# Fitting a minibinder to an archaeal archemetzincin

The chemical problem at this site is to cover hydrophobic side chains on a helix and a neighbouring strand while accommodating the charged and polar groups around them. The target is archemetzincin from a Nitrososphaeria archaeon, possibly a single domain of the protein, and the binder has 84 residues.

Target sequence: MNIVVIAPTWLDRELKESTEVLRKVYGKEAMIEKINEDKGRYFVDQNRNQADGLRMLAYLRLLKDPSLYTVWLTEEDLFINDFNFCFGLAYGNVAIVSTHRLRDRDMEVYISRLRKELSHEVGHLFGLKHCSNWRCVMYFSNTLLDTDRKTEDLCSNCRLALSRVSKSLPRR

Starting binder: MDPEEVLKEFENKPLYFDNLDDFKKYLEKFANNVYLEDESEAILFFIIKSSDGKLKVLVVEFELKKDNGKLKAKPKVEIEEIYI

The predicted pose of the binder on its target:
Amino acid sequence: MNIVVIAPTWLDRELKESTEVLRKVYGKEAMIEKINEDKGRYFVDQNRNQADGLRMLAYLRLLKDPSLYTVWLTEEDLFINDFNFCFGLAYGNVAIVSTHRLRDRDMEVYISRLRKELSHEVGHLFGLKHCSNWRCVMYFSNTLLDTDRKTEDLCSNCRLALSRVSKSLPRR
Amino acid sequence: MDPEEVLKEFENKPLYFDNLDDFKKYLEKFANNVYLEDESEAILFFIIKSSDGKLKVLVVEFELKKDNGKLKAKPKVEIEEIYI
């Protein structure tokens, strides 16, 4: 199943790094779709000043081709249900990654975080669960410290799990 | 709403409305669960449980189409997961 990464036109570096990490970790060539705006702004709850992740997932699920995996990059800060924020979300064939809390004065720290979060959410699209190995990209990050200390790559157990899911189940 | 109330509300039977505006008003009673619709589809999420970077949800998807001058909304209910 093909992957498309959707982002505002000004996130050129982020798009480049996203396609590179997907190639490195998953061996997948992603398509790119650039848009002239960040539509995440239409989902902002004014009281929270954060975009509603459930509403964005619903929007993306209803508009996109179910035969594609779709990853949406936004600059909006995300919340979901009772979580005060999240770095990304995955549901079925669609995922969202927020750059908002990943940013850093050091560009290399920011890009490292983005690549890890992108790799993590795409792992969920391929059917991977959270991993208990704190060095694995599939480790659930509660904080930026969790993200900063893990790698962008799958541990051996998750890579094995990926190969088993790919062989036994059709993608949707 | 709890999962049993969701399943009872959306029991595999089409709902009929005079128009899209009436359907949107119906959806307002689920205000914190209603997410975007267009003229052909709508989706609701009902959170069952949240833990360890995962949400278990009841998802209600509506297929909307005209039927004899009314708007027919056909629900489909599934249990799914959202990952963080």
């Amino acid at each position: 199943m093909n992957i498309v990464v959707i982002a505002p036109t000004w996130l050129d570096r982020e798009l480049k790094e996203s396609t590179e990490v997907l190639r490195k970790v998953y061996g997948k060539e992603a398509m790119i779709e650039k848009i002239n705006e960040d539509k995440g702004r239409y989902f902002v709850d004014q009281n929270r000043n954060q975009a509603d992740g459930l509403r964005m997932l619903a929007y993306l699920r209803l508009l996109k081709d179910p035969s594609l995996y779709t990853v949406w990059l936004t600059e909006e800060d995300l919340f979901i249900n009772d979580f005060n924020f999240c770095f990304g979300l995955a549901y079925g064939n669609v995922a969202i990654v927020s750059t908002h809390r990943l940013r850093d004065r050091d560009m290399e720290v920011y890009i490292s975080r983005l690549r890890k979060e992108l790799s993590h959410e795409v792992g969920h699209l391929f059917g991977l669960k959270h991993c208990s190995n704190w060095r694995c990209v599939m480790y659930f990050s509660n904080t930026l410290l969790d993200t900063d200390r893990k790698t962008e790559d799958l541990c051996s157990n998750c890579r094995l799990a990926l190969s088993r899911v790919s062989k036994s189940l059709p993608r949707r | 709403m709890d999962p049993e109330e969701v399943l009872k509300e959306f029991e595999n039977k089409p709902l009929y409305f005079d128009n899209l505006d009436d359907f949107k008003k119906y959806l307002e009673k689920f205000a914190n669960n209603v997410y975007l619709e267009d003229e052909s589809e709508a989706i609701l999420f009902f959170i069952i449980k949240s833990s360890d970077g995962k949400l278990k949800v009841l998802v209600v998807e509506f297929e909307l189409k005209k039927d004899n001058g009314k708007l027919k909304a056909k629900p489909k209910v599934e249990i799914e997961e959202i990952y963080i």

All structures and binding outcomes here are predictions, with no measured affinities behind them. Mutations are always in the binder, and each mutant is compared with the parent sequence, meaning the best design up to that point.

## 1. Positions 37, 41 and 45

Lysine in place of both Glu37 and Glu41, with glutamate in place of Phe45, is predicted to be strongly deleterious. Phe45 rests against target Leu54, Ala58 and Tyr91, whereas glutamate keeps only Leu54. Lys37 reaches target Leu62 as Lys41 largely leaves it. Trading an aromatic ring for a charge on a nonpolar surface is a likely cost, and the parent sequence stays.

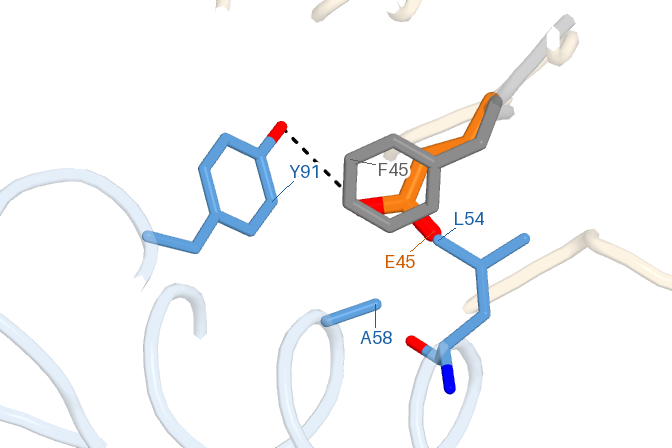
Glutamate in place of Phe45 near target Leu54, Ala58 and Tyr91, with the old side chain gray, the new one orange and target residues blue. Here and below, any dashes link polar atoms that lie close in one sampled model; the text follows the consensus of the predictions, so the two can differ.

## 2. Positions 80, 82 and 84

Aspartate in place of Glu80, valine in place of Ile82 and leucine in place of Ile84 together score above the parent sequence. Asp80 gives up a hydrogen bond to target Tyr91 but forms a salt bridge with target Arg172. Val82, although smaller, adds target Leu54 and Leu89 to its contacts, and Leu84 adds target Cys86. Better shape matching and charge pairing may both contribute. All three mutations are carried forward.

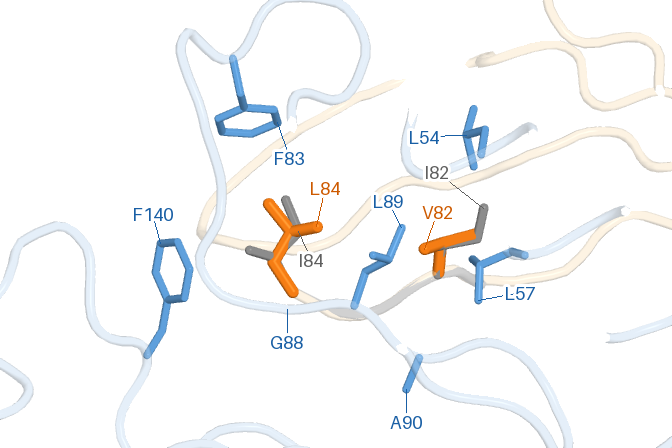
Leucine in place of Ile84 and valine in place of Ile82, with target Leu54, Leu57, Phe83, Leu89 and Phe140.

## 3. Positions 33, 34 and 41

Histidine in place of Asn33, phenylalanine in place of Val34 and glutamine in place of Glu41 are predicted to be beneficial as a set. Where Asn33 only grazes the target, His33 hydrogen-bonds to target Asp52 and lies against target Leu54, plausibly suiting a boundary between polar and nonpolar surface. Gln41 adds a hydrogen bond to the backbone of target Leu62, while Phe34 remains peripheral. This mutant becomes the parent sequence.

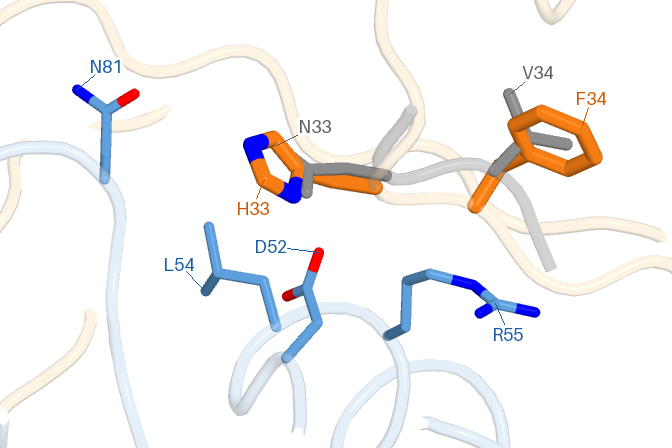
Histidine in place of Asn33 and phenylalanine in place of Val34, with target Asp52, Leu54 and Arg55.

## 4. Positions 37, 50 and 81

With tyrosine in place of Glu37, aspartate in place of Ser50 and methionine in place of Glu81, the mutant scores far below the parent sequence. Ser50 hydrogen-bonds to target Asp82; aspartate loses that bond and may be repelled by the like charge. Position 37 shifts from target Leu63 to Leu62, and position 81 stays marginal.

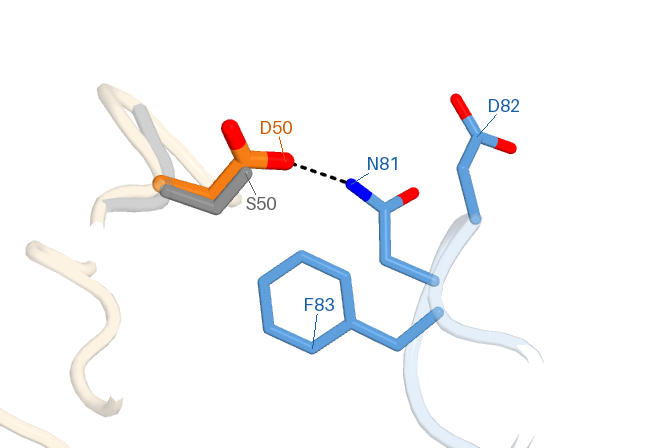
Aspartate in place of Ser50, with target Asn81, Asp82 and Phe83.

## 5. Positions 11, 30 and 74

Alanine in place of Glu11, tyrosine in place of Phe30 and valine in place of Lys74 are predicted to be deleterious. None of these positions holds a persistent target contact before or after. Binder Gln41 loses its hydrogen bond and binder Glu37 shifts, but the contacts offer no direct explanation.

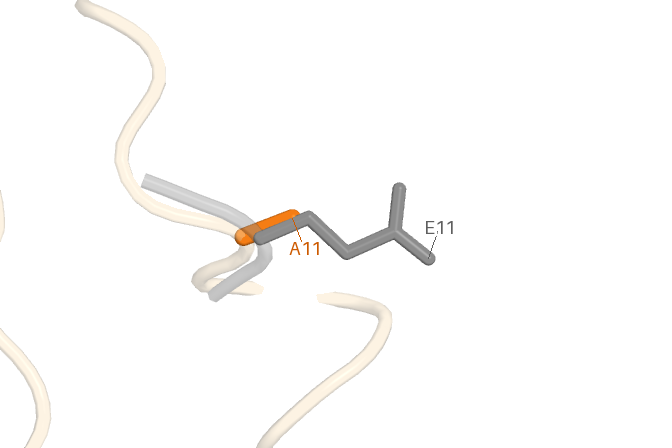
Alanine in place of Glu11, with no target residue near enough to draw.

## 6. Positions 33, 35 and 37

Methionine in place of His33, alanine in place of Tyr35 and aspartate in place of Glu37 score below the parent sequence. Met33 still meets target Leu54 but loses the hydrogen bond to target Asp52. Tyr35 spans target Phe43, Ala58, Tyr59 and Leu63, of which alanine reaches only Ala58 and Tyr59. Asp37 moves to target Leu62. The lost bond and the reduced coverage could each matter.

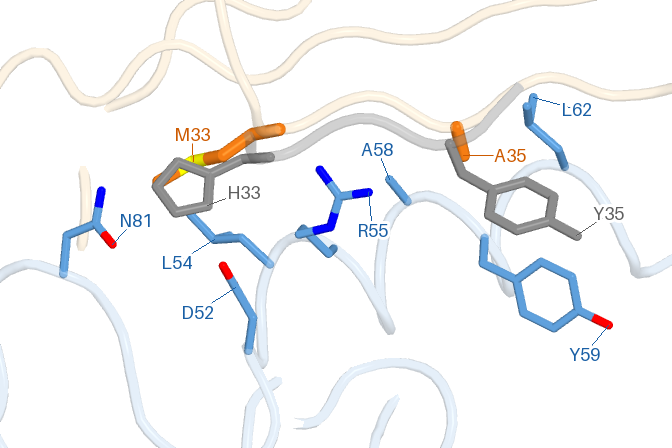
Alanine in place of Tyr35 and methionine in place of His33, with target Asp52, Leu54, Ala58 and Tyr59.

## 7. Positions 45, 81 and 84

Tyrosine in place of Phe45, arginine in place of Glu81 and phenylalanine in place of Leu84 are predicted to be strongly deleterious. Tyr45 differs by just a hydroxyl yet loses target Leu54 and Leu57. Phe84 retains the nonpolar contacts and adds target Leu89, but its backbone hydrogen bond to target His120 disappears. Arg81 remains marginal. Positions 45 and 84 may need a closer fit than hydrophobic bulk alone provides.

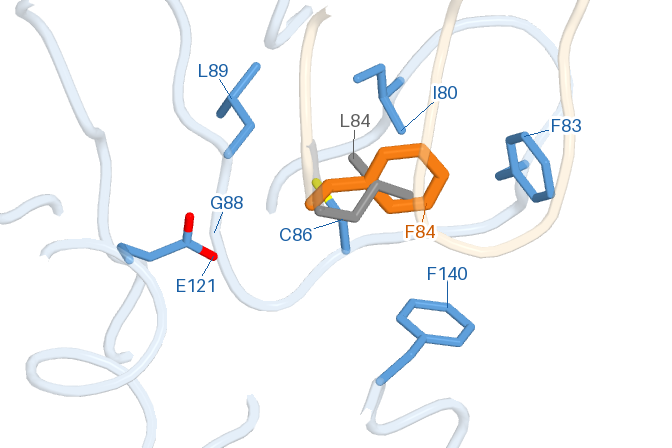
Phenylalanine in place of Leu84, with target Ile80, Phe83, Cys86, Leu89 and Phe140.

## 8. Positions 2, 26, 32 and 65

A mutant with threonine in place of Asp2, histidine in place of Tyr26, proline in place of Asn32 and glutamate in place of Lys65 scores above the parent sequence. Only position 32 approaches the target. Its backbone hydrogen bond to target Arg55 is lost, and binder Phe34 makes one instead. Proline may stiffen this loop, though the contacts do not clearly explain the gain. All four mutations enter the parent sequence.

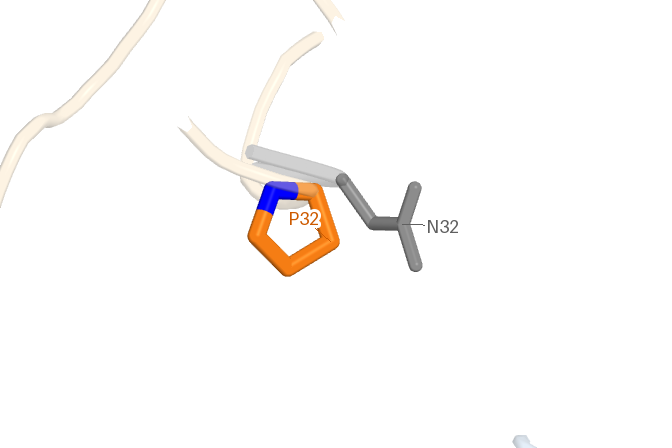
Proline in place of Asn32, with no target residue close enough to show.

## 9. Positions 34, 50 and 84

Tyrosine in place of Phe34, aspartate in place of Ser50 and asparagine in place of Leu84 score far below the parent sequence. Tyr34 loses the backbone bond to target Arg55, and Asp50 leaves target Asp82 and Phe83. Asn84 gives up target Ile80, Cys86 and Leu89, suggesting that a polar amide suits this hydrophobic pocket poorly.

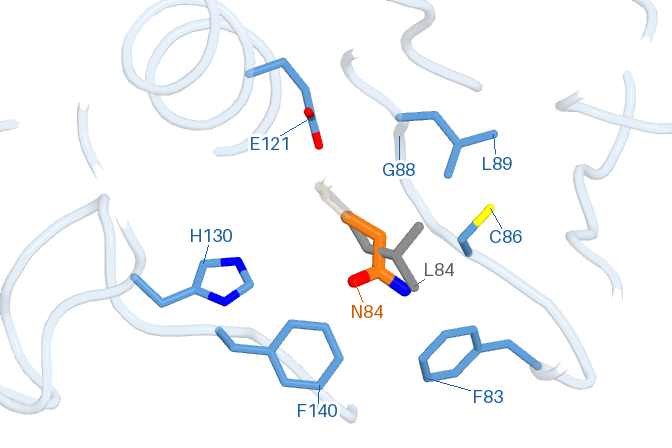
Asparagine in place of Leu84, with target Phe83, Cys86, Leu89 and Phe140.

## 10. Positions 33, 35 and 45

Combining leucine in place of His33, serine in place of Tyr35 and threonine in place of Phe45 is predicted to be highly deleterious. Leu33 loses target Asp52 and Leu54, Ser35 has no lasting contact, and Thr45 retains only target Leu54. Binder Phe34 moves onto target Phe43 and Tyr59, but apparently cannot make up for the missing rings.

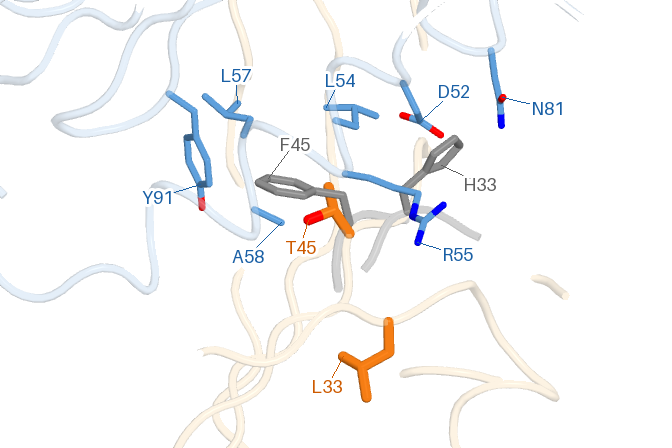
Threonine in place of Phe45 and leucine in place of His33, with target Asp52, Leu54, Leu57, Ala58 and Tyr91.

## 11. Positions 45, 47 and 78

Glutamate in place of Phe45, lysine in place of Ile47 and alanine in place of Glu78 score far below the parent sequence. Lys47 gains a salt bridge with target Asp82 but leaves target Leu54. Glu45 keeps only target Ala58, and Ala78 forfeits a salt bridge with target Arg172. The new ion pair seems insufficient to offset these losses.

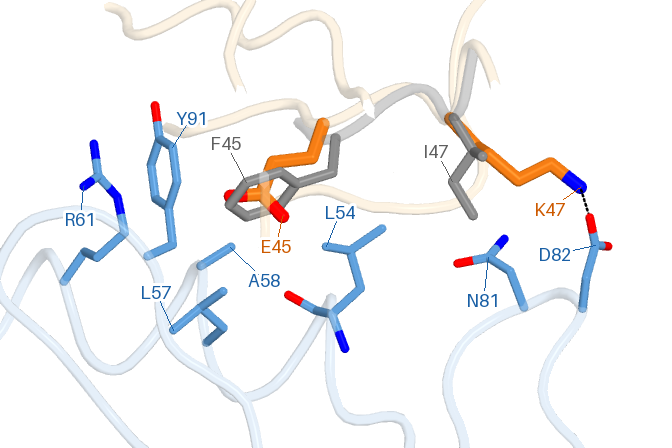
Glutamate in place of Phe45 and lysine in place of Ile47, with target Leu54, Ala58, Asp82 and Tyr91.

## 12. Positions 5, 39 and 67

Aspartate in place of both Glu5 and Glu39, with glutamate in place of Asp67, is predicted to be neutral. These swaps preserve charge and involve no sustained target contacts, which probably explains their tolerance. The parent sequence is retained.

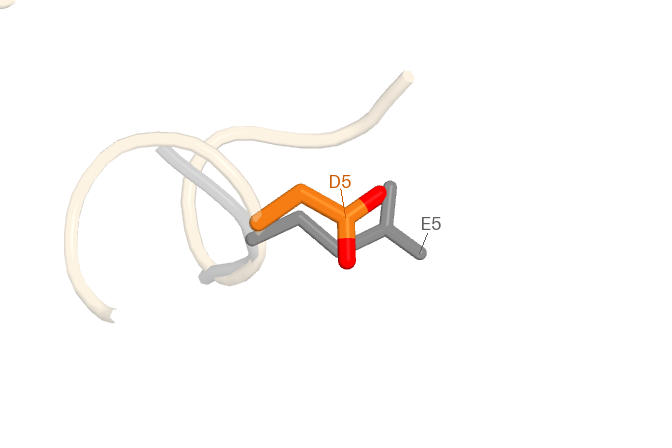
Aspartate in place of Glu5, with no target residue within drawing range.

## 13. Positions 45, 61, 78 and 84

Histidine in place of Phe45, lysine in place of both Glu61 and Glu78, and phenylalanine in place of Leu84 are predicted to be strongly deleterious. The charge reversals remove salt bridges with target Arg61 and Arg172 and may introduce repulsion. The more polar His45 ring holds only target Tyr91. Phe84 again keeps its nonpolar neighbours, but its backbone bond switches from target His120 to His130.

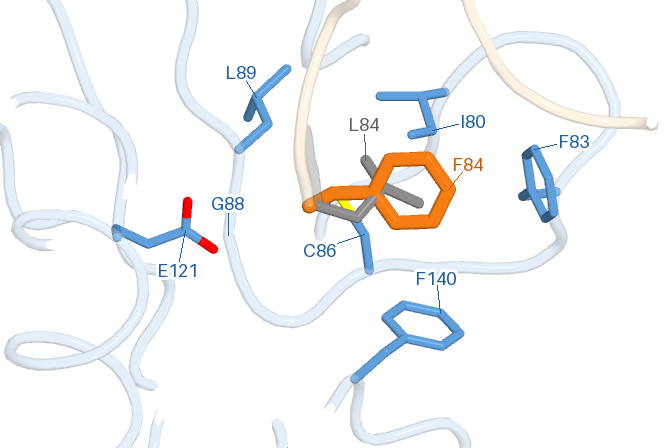
Phenylalanine in place of Leu84, beside target Ile80, Phe83, Cys86 and Phe140.

## 14. Positions 45, 53, 61 and 81

With glutamate in place of Phe45, asparagine in place of Gly53, tyrosine in place of Glu61 and arginine in place of Glu81, the mutant scores far below the parent sequence. No reliable bound arrangement emerges, so new contacts cannot be assigned. Removing both the Phe45 ring and the acidic partner of target Arg61 is a plausible cause.

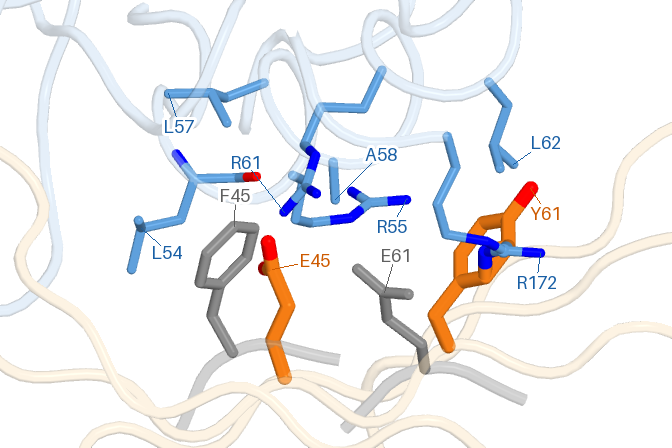
Glutamate in place of Phe45 and tyrosine in place of Glu61, with target Leu54, Leu57, Ala58 and Arg61.

## 15. Positions 35, 51 and 82

Leucine in place of Tyr35, aspartate in place of Ser51 and alanine in place of Val82 are predicted to be deleterious. Leu35 fails to hold the tyrosine's contacts, and position 51 stays off the interface. Ala82 keeps target Tyr91 but loses target Leu54, Leu57 and Leu89, probably because a methyl group is too short to reach them.

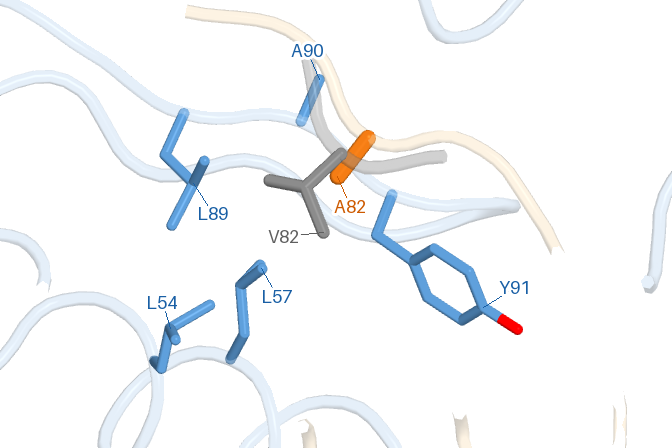
Alanine in place of Val82, with target Leu54, Leu57, Leu89 and Tyr91.

## 16. Positions 20, 22 and 39

Valine in place of Leu20, glutamate in place of Asp22 and aspartate in place of Glu39 score about level with the parent sequence. These are conservative changes at positions that do not engage the target, and they are not carried forward.

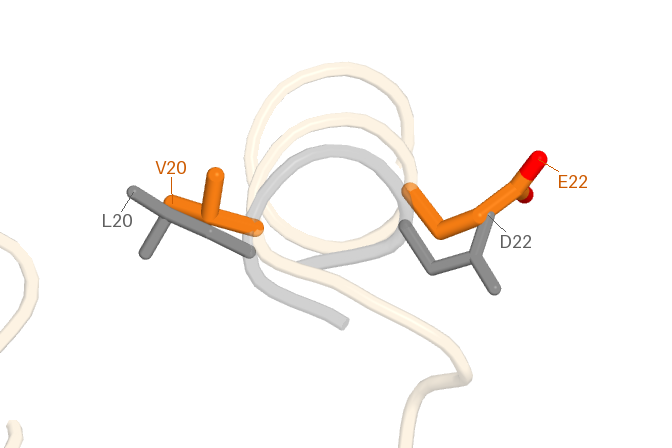
Valine in place of Leu20 and glutamate in place of Asp22, with no target residue near enough to draw.

## 17. Positions 34, 42 and 84

Isoleucine in place of both Phe34 and Ala42, with alanine in place of Leu84, is predicted to be highly deleterious. Ala84 still makes backbone hydrogen bonds but loses all the leucine's nonpolar contacts, suggesting that backbone bonding alone is not enough here. Ile34 also loses the bond to target Arg55, while position 42 has little contact either way.

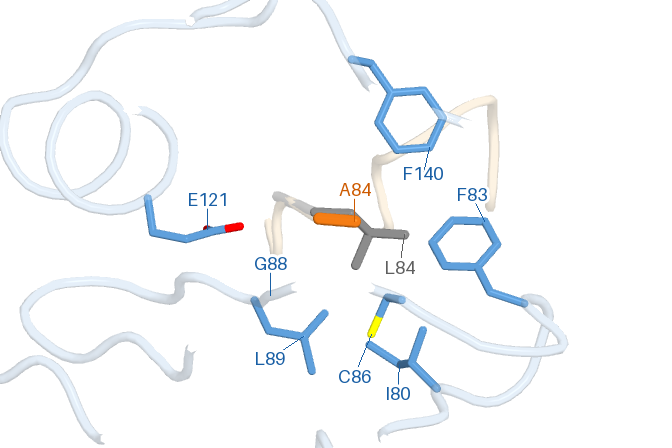
Alanine in place of Leu84, with target Ile80, Phe83, Cys86, Leu89 and Phe140.

## 18. Positions 34, 35 and 55

Leucine in place of Phe34, valine in place of Tyr35 and asparagine in place of Leu55 score far below the parent sequence. Leu34 lacks the backbone bond to target Arg55, and Val35 touches that arginine but misses target Phe43. Binder Leu55 covers target Leu54, Ile80 and Phe83, a nonpolar patch that asparagine only skims and probably suits less well.

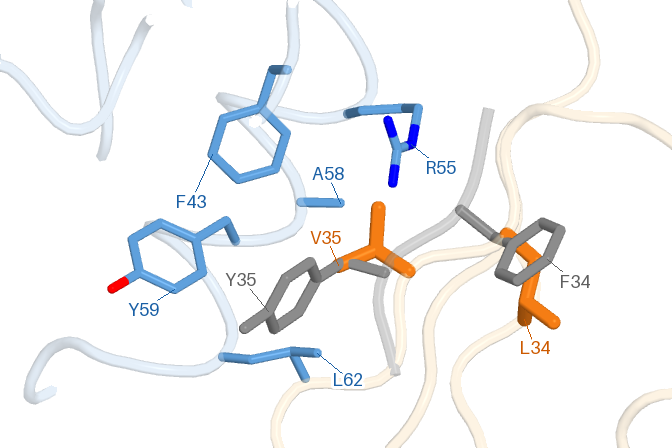
Valine in place of Tyr35 and leucine in place of Phe34, with target Phe43, Arg55, Ala58 and Tyr59.

## The resulting design

The best design is mutant 8, which also carries the mutations from mutants 2 and 3. It scores far above the starting binder, and its interface is modelled with confidence.

Final binder: MTPEEVLKEFENKPLYFDNLDDFKKHLEKFAPHFYLEDESQAILFFIIKSSDGKLKVLVVEFELEKDNGKLKAKPKVEIDEVYL

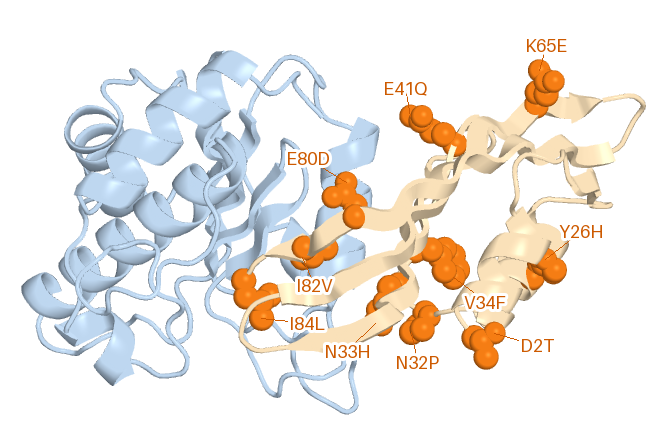
The final complex, with the target pale blue, the binder pale orange and side chains that differ from the start as orange spheres.

## What the predictions favor

Every mutant combines several mutations, so individual preferences are inferences. The predictions favor a closely fitted hydrophobic core: binder Phe45 over target Leu54, Leu57, Ala58 and Tyr91, supported by binder Val82 and Leu55. Binder Leu84 fills the pocket lined by target Ile80, Phe83, Cys86, Leu89 and Phe140, and binder Tyr35 covers target Phe43, Ala58 and Tyr59. Binder Tyr83, never varied, pairs its backbone with target Ala90.

Around this core, they favor matched polar groups: binder His33 with target Asp52, the backbone of binder Phe34 with target Arg55, and binder Ser50 with target Asp82. Acidic side chains suit binder position 61, facing target Arg61, and positions 78 and 80, facing target Arg172.

They disfavor smaller or more polar replacements in the core, phenylalanine at binder position 84, aspartate at 50, and lysine opposite the target's arginines. Conservative swaps away from the interface appear neutral, but other distant changes can shift the predicted outcome.